# Editing an antibody Fv against a Shewanella anthranilate phosphoribosyltransferase

The starting design is an antibody Fv that lays its long CDR-H3 across a mostly helical surface of anthranilate phosphoribosyltransferase from an unclassified Shewanella. All structures and outcomes here are computed, and none has been tested experimentally.

Target, possibly a single domain: MTELILDGMTINERLFTLGLMEKFDCAIREHDREVAVSLLVKAKLTEAQASETVAVIFQNSEKYGF

Starting design: VH: QVQLQESGPGLVKPSETLSLTCTVSGGSISSRDYGWGWIRQPPGKGLEWIGSILYTGRTYYNPSLKSRVTISVDTSKNQFSLKMNSMTAADTAVYYCARQRLEFVGRDLPLPISYLDYWGQGTLVTVSS VL: QSALTQPPSVSGAPGQRVAISCTGSSADIFARRNVHWYQQLPRTAPKLLIYGNSERPSGVPDRFSGSQSGTSASLVITGLQPEDEADYFCQSVITHRNIWVFGTGTKVTVL

Backbone model:
Amino acid sequence: MTELILDGMTINERLFTLGLMEKFDCAIREHDREVAVSLLVKAKLTEAQASETVAVIFQNSEKYGF
Amino acid sequence: QVQLQESGPGLVKPSETLSLTCTVSGGSISSRDYGWGWIRQPPGKGLEWIGSILYTGRTYYNPSLKSRVTISVDTSKNQFSLKMNSMTAADTAVYYCARQRLEFVGRDLPLPISYLDYWGQGTLVTVSS
Amino acid sequence: QSALTQPPSVSGAPGQRVAISCTGSSADIFARRNVHWYQQLPRTAPKLLIYGNSERPSGVPDRFSGSQSGTSASLVITGLQPEDEADYFCQSVITHRNIWVFGTGTKVTVL
Repeated sequence: MTELILDGMTINERLFTLGLMEKFDCAIREHDREVAVSLLVKAKLTEAQASETVAVIFQNSEKYGF
Repeated sequence: QVQLQESGPGLVKPSETLSLTCTVSGGSISSRDYGWGWIRQPPGKGLEWIGSILYTGRTYYNPSLKSRVTISVDTSKNQFSLKMNSMTAADTAVYYCARQRLEFVGRDLPLPISYLDYWGQGTLVTVSS
Repeated sequence: QSALTQPPSVSGAPGQRVAISCTGSSADIFARRNVHWYQQLPRTAPKLLIYGNSERPSGVPDRFSGSQSGTSASLVITGLQPEDEADYFCQSVITHRNIWVFGTGTKVTVL
């Protein structure tokens, strides 16, 4: 059920569906890389995908609205 | 280099269904870099998003129109289409198709930044008896 | 009422600076703002002008700039030219619903 619900979703849709969006946004604003990565892994990103996503966001946070 | 061209009837009777097609040339409609959208503009008014379809086949619709809109893709013809039921005079507008640029993270999972980098020329659809 | 509010019109003489605001009124688009701008010359399709708040695509002159702060985004045109007379629309996305929202539009008049 979780895989069917998340399949085809964007990262933001996954975070919202799992109730993790506010926690993720807070982790990004606090520059807490480890927490941000762990939340994306809960959203079914691989650890490599999650790490890359957080790194990209930190490199240009204004572009992504943070 | 990428070109989008709308085609379909310019005149639709009230209560009938609008069917428009957007033909994509100079690029593949199946590319994971892009989504595809429909936008309309009533004469002298602003832009209204109708809906979009991503490379995954997932569709998104304007909530105010969702009950009467269907967007689909025909990959063999490199086209995507709009069907809108129950047309009224308020639906008279120029209809545009457009390409949605996606930003990738992790190769397979986009972090969507939904902007429209190429637009078709637009086609006027008039709803009149 | 989730809309992006823009002034209906702004004007300036050639060479002057004009600014167009784009203000969100909904909490759904408030937490993260990723604002894009489109220029629509008379009787033409819109064209991408600015994306990701401030990024300029190739071919767009640097006299066009964008910024975002708080609940508002801004498009600034410096060195205003007669060919800049057009309608300008901002656009954003309600991120968790992937709903596209366009601004109300601003007509720029060159005096």

Numbering is sequential along each chain. Binder residues carry VH or VL, and all others belong to the target.

In CDR-H3, VH Val105, VH Leu109, VH Leu111 and VH Ile113 cover a patch that includes Ile11, Leu45, Thr53 and Tyr64, while VH Glu103 pairs with Lys63. VH Arg58 and VH Tyr60 converge on Glu13. VL Arg32 reaches Asn12 and Asp25, and VL His96 rests against Phe16 and Met21. Each round edits the best design so far, the template, and is compared with it.

## CDR-H3 and the light-chain rim

Round 1 flags VH P110I with VL R33L and N53H as probably indistinguishable from the template in predicted binding. VH position 110 still grazes Thr10 and Ile11, and VL position 33 still grazes Gly65. VL His53 lacks the asparagine's hydrogen bond to the Glu62 backbone, with no evident net cost. The edits are dropped.

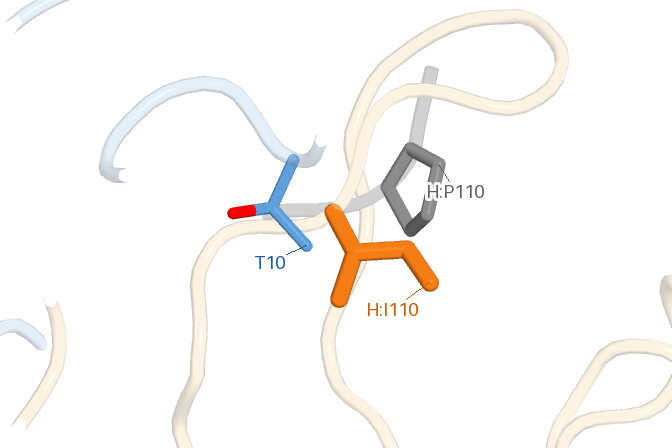
VH P110I beside target Thr10, with the old side chain gray, the new one orange and the target blue. Throughout, dashed lines are the polar contacts of just the one model drawn; the text follows the consensus of the predictions, so the two can differ.

The annotation for round 2 is that VH L109I leaves predicted binding about the same. Isoleucine keeps leucine's contacts with Ile11 and Leu45 but loses Arg14, suggesting that either aliphatic shape suits the patch. The template stays.

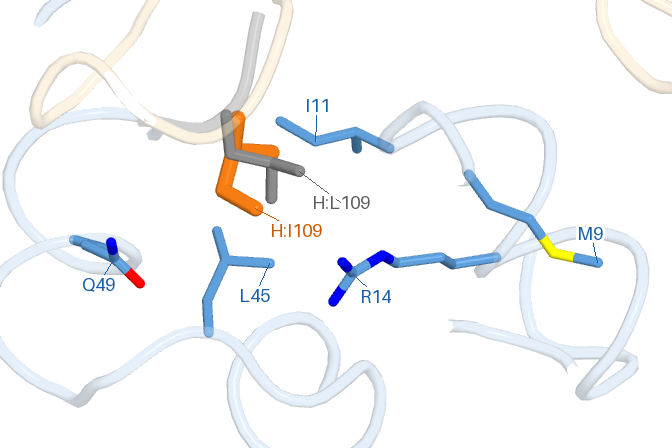
VH L109I among target Ile11, Arg14 and Leu45.

## CDR-H2 and Glu13

In round 3, VH R58N is expected to leave the Fv less able to bind. Arginine forms a salt bridge with Glu13, which a short, neutral asparagine cannot reproduce. That is a likely cause, though the variant cannot be placed reliably on the target.

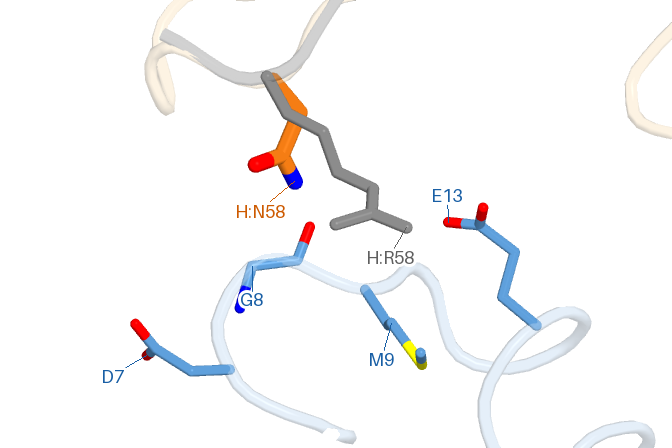
VH R58N, overlaid on the earlier pose, near target Gly8, Met9 and Glu13.

Round 4 turns to VH Y60F, which hurts predicted binding. Tyrosine both leans on Glu13 and hydrogen-bonds to it. The variant's placement is uncertain, but only the hydroxyl is removed, so that bond probably matters. Neither CDR-H2 edit is kept.

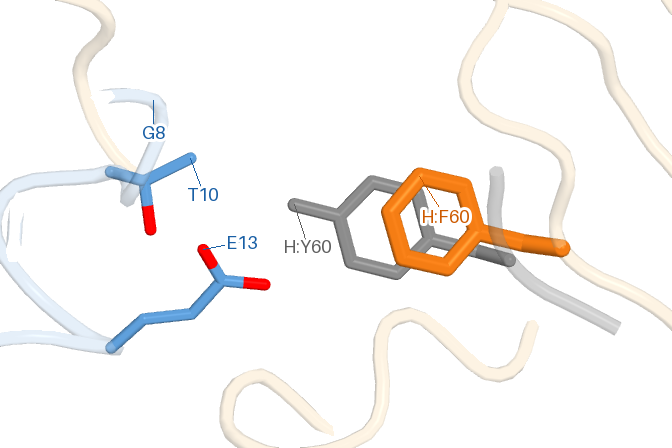
VH Y60F near target Gly8, Thr10 and Glu13.

## The surface from Gln49 to Asn12

Round 5 flags VH G106A as probably level with the template in modelled affinity. Glycine only skims Gln49 and Glu52, whereas alanine sits against Gln49. There seems to be room for a methyl but little reward, and glycine stays.

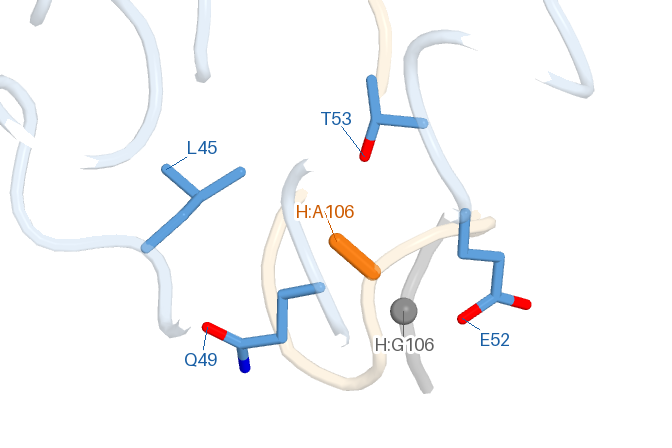
VH G106A near target Gln49, Glu52 and Thr53.

The note for round 6 is that VH L109I and P112E with VL H96Y improve predicted binding. VH Glu112 hydrogen-bonds to Asn12, where proline rested on Thr10. VH Ile109 retains Ile11, Arg14 and Leu45, and VL Tyr96 retains Phe16 and Met21. Elsewhere, VH Val105 gains Ile57 and Tyr64, while VH Glu103 loses its salt bridge. The new hydrogen bond may contribute, but the credit belongs to the set, which becomes the template.

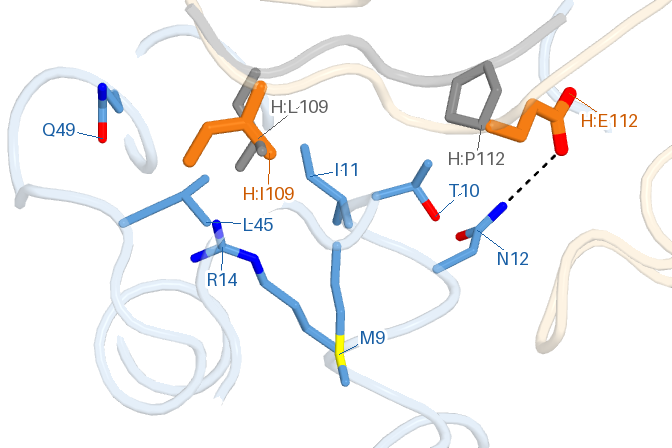
VH L109I and P112E with target Thr10, Ile11, Asn12, Arg14 and Leu45.

In round 7, VL T95V is expected to leave the Fv about as able to bind as before. Threonine brushes Asn12 and Glu13 in this template, and the similarly sized valine settles more closely on Asn12. The closer fit brings no clear gain and is not kept.

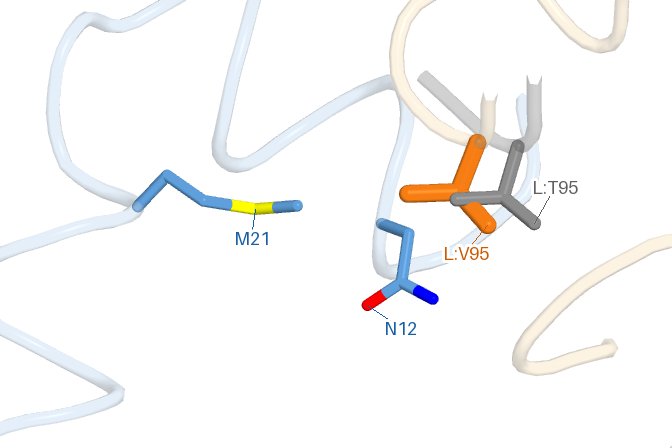
VL T95V near target Asn12 and Met21.

Round 8 takes up VH R58G and V105R with VL R33K, which sharply weaken predicted binding and leave no dependable pose. Glycine gives up the arginine's Glu13 salt bridge and its contacts with Gly8 and Met9. VH Arg105 brings a long, charged group to where valine fits among Thr53, Val56, Ile57 and Tyr64. Either could be costly, while VL Arg33 had only glancing contacts to lose, but the effects cannot be separated. All are dropped.

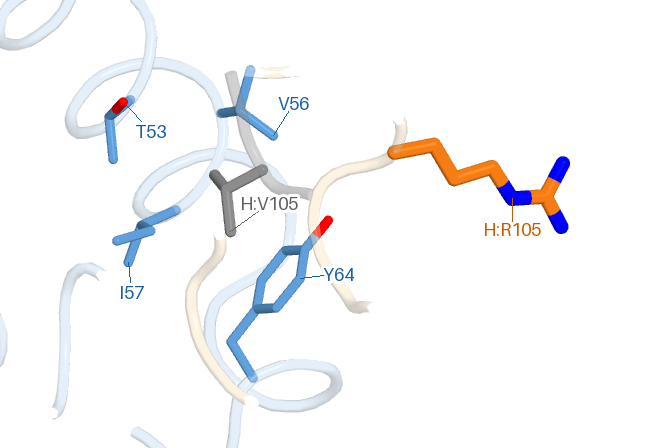
VH V105R, overlaid on the earlier pose, among target Thr53, Val56, Ile57 and Tyr64.

Round 9 flags VH E112L as probably looser than the template in predicted binding. No trustworthy pose emerges, but leucine's side chain cannot make glutamate's hydrogen bond to Asn12. This suggests a preference for a polar partner, and glutamate stays.

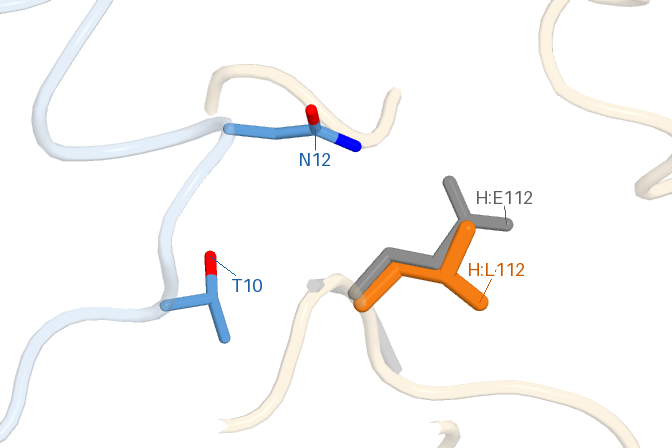
VH E112L beside target Thr10 and Asn12.

## Around Glu13, Asp25 and Gln49

The annotation for round 10 is that VL N98Y worsens predicted binding. Asparagine hydrogen-bonds to Glu13, whereas tyrosine merely lies against it. A ring's surface appears to be a poor substitute for a well-placed donor beside a carboxylate.

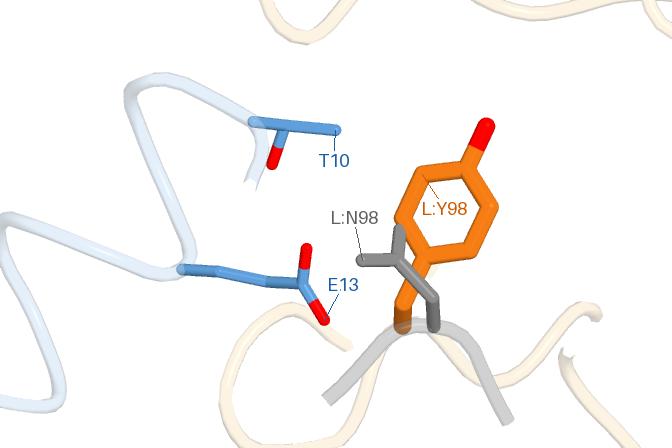
VL N98Y beside target Thr10 and Glu13.

In round 11, VL N98D is expected to leave the Fv far less able to bind. The pose is unresolved, but aspartate keeps asparagine's size while exchanging its donor for a negative charge. Repulsion from Glu13 on top of a lost bond would explain why it fares worse than tyrosine. Asparagine stays.

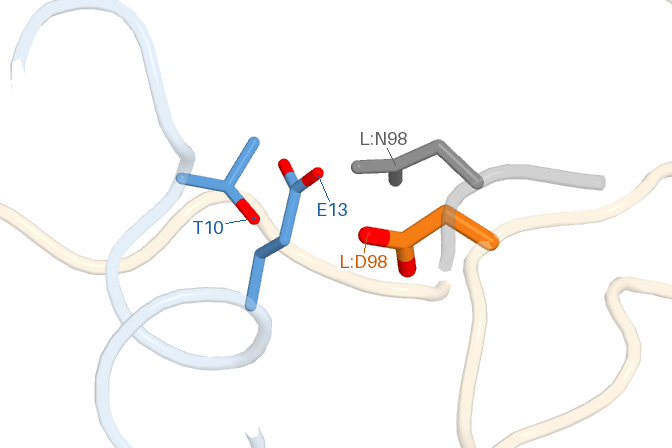
VL N98D, overlaid on the earlier pose, beside target Thr10 and Glu13.

Round 12 considers VH R58P and D108T with VL R32K, which greatly hurt predicted binding. In the template, VH Arg58 pairs with Glu13, VH Asp108 hydrogen-bonds to Gln49, and VL Arg32 engages Asn12, Asp25 and Phe66. Proline removes a charge, threonine removes another, and lysine lacks arginine's broad hydrogen-bonding head. The variant has no reliable placement, and no single edit can be blamed. The set is discarded.

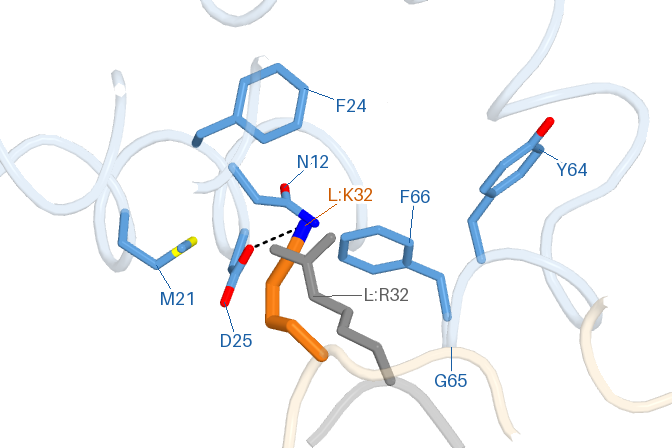
VL R32K among target Asn12, Met21, Asp25 and Phe66.

Round 13 flags VH D108G as probably weaker than the template in modelled affinity. The hydrogen bond to Gln49 disappears, and glycine finds no lasting contact. VH Val105 also loses Ile57, so added loop flexibility may play a part. Aspartate stays.

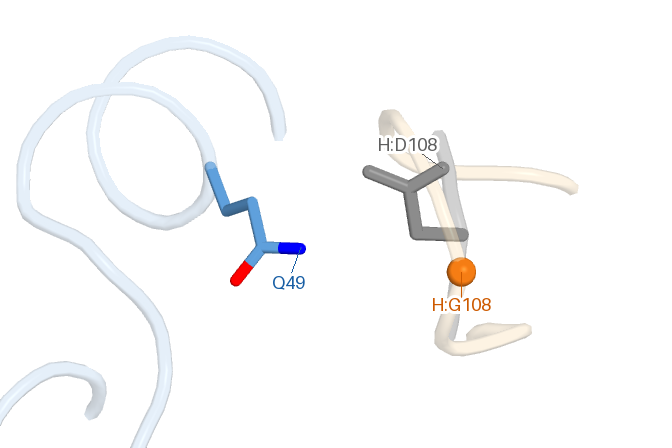
VH D108G beside target Gln49.

## The CDR3 loops and their surroundings

The note for round 14 is that VL W100T makes predicted binding far better. Neither tryptophan nor threonine holds a contact with the target, so direct contacts do not explain the gain. Elsewhere, VH Pro110 now meets Thr10, and VH Leu111 gains a backbone hydrogen bond to Thr10 and contact with Tyr64. Removing the bulky ring may let CDR-H3 settle more closely. This variant becomes the template.

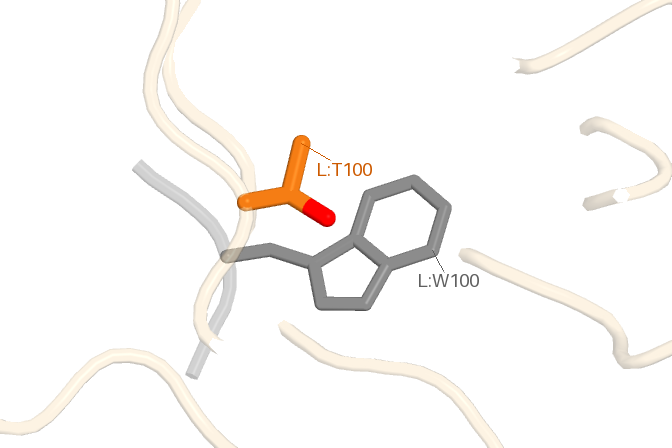
VL W100T, with no target residue near enough to be drawn.

In round 15, VH E103L is expected to leave the Fv better able to bind. Glutamate, salt-bridged in the starting design, by now only grazes Lys63 and Tyr64. Leucine lies against Tyr64, plausibly replacing an underused charge with useful nonpolar contact. The edit is carried forward.

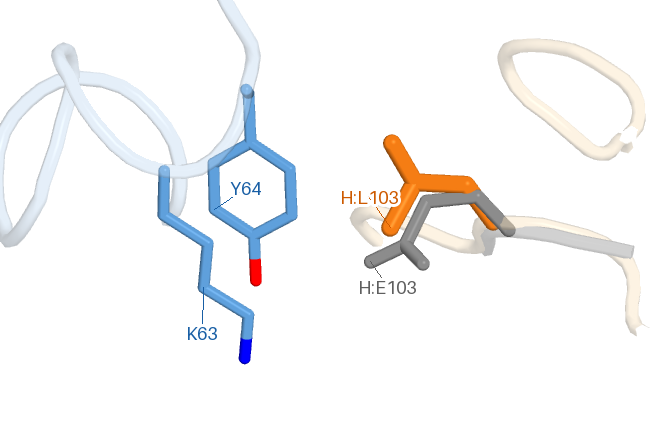
VH E103L beside target Lys63 and Tyr64.

Round 16 turns to VH R101Y and F104Y with VL T95V, which together help predicted binding. VH position 101 remains out of steady contact, VH position 104 still skims Tyr64, and VL position 95 rests on Asn12 before and after. These contacts leave the gain unexplained, and VL T95V alone was neutral on an earlier template. The whole set is carried forward.

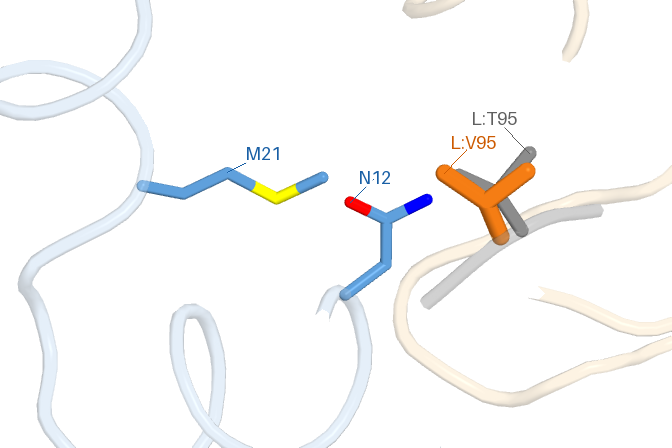
VL T95V with target Asn12 and Met21.

Round 17 flags VH T56N and I113P with VL V93L as probably no different from the template in predicted binding. VH Asn56 hydrogen-bonds to the backbone of Gly8, a residue threonine only brushed. VH Pro113 grazes Thr10 where isoleucine had no steady partner, and VL position 93 stays out of contact. The template is unchanged.

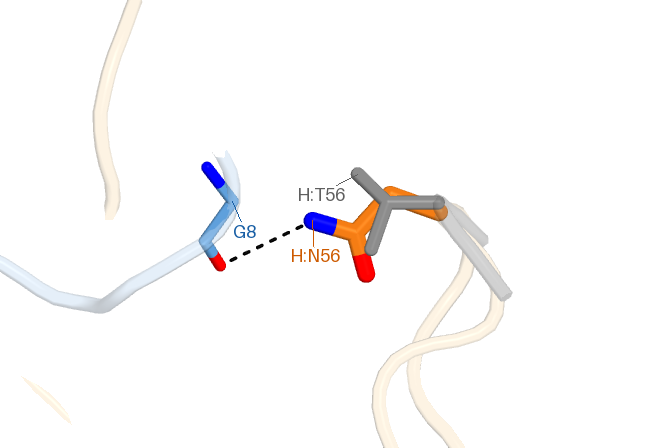
VH T56N beside target Gly8.

## The whole interface

The best design comes from round 16. It carries VH R101Y, E103L, F104Y, L109I and P112E with VL T95V, H96Y and W100T. It is predicted to bind far better than the start, and its interface is modelled with confidence.

Final design: VH: QVQLQESGPGLVKPSETLSLTCTVSGGSISSRDYGWGWIRQPPGKGLEWIGSILYTGRTYYNPSLKSRVTISVDTSKNQFSLKMNSMTAADTAVYYCARQYLLYVGRDIPLEISYLDYWGQGTLVTVSS VL: QSALTQPPSVSGAPGQRVAISCTGSSADIFARRNVHWYQQLPRTAPKLLIYGNSERPSGVPDRFSGSQSGTSASLVITGLQPEDEADYFCQSVIVYRNITVFGTGTKVTVL

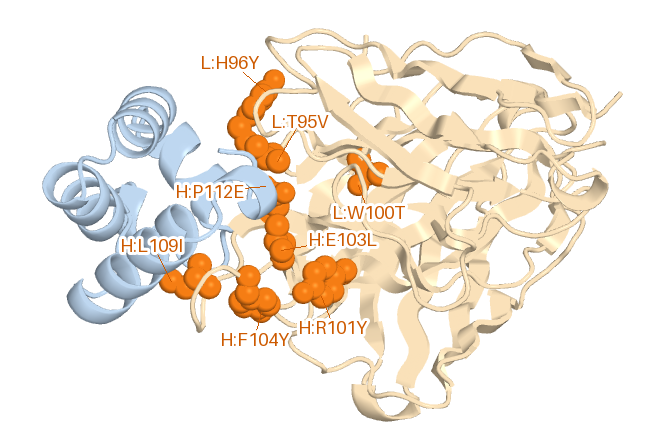
The final complex, with the target pale blue, the binder pale orange and side chains that differ from the start as orange spheres.

The predictions favor surrounding Glu13 with positive charge and hydrogen-bond donors, supplied by VH Arg58, VH Tyr60 and VL Asn98. They also favor polar partners for Asn12 and Gln49, here VH Glu112 and VH Asp108. VL Arg32 pairs with Asp25 and VL Tyr96 covers Phe16 and Met21, though neither position is tested alone.

Along CDR-H3, the favored design sets aliphatic side chains at VH positions 103, 105, 109 and 111 against the patch formed by Ile11, Leu45, Val56, Ile57 and Tyr64. The loop's backbone bonds to the stretch from Thr10 to Asn12, apparently helped by a small threonine in place of tryptophan at VL position 100.

The predictions argue against placing an acid beside Glu13, removing its donors, or stripping the polar groups from VH positions 108 and 112. More tentatively, they discourage a bulky, charged side chain at VH position 105.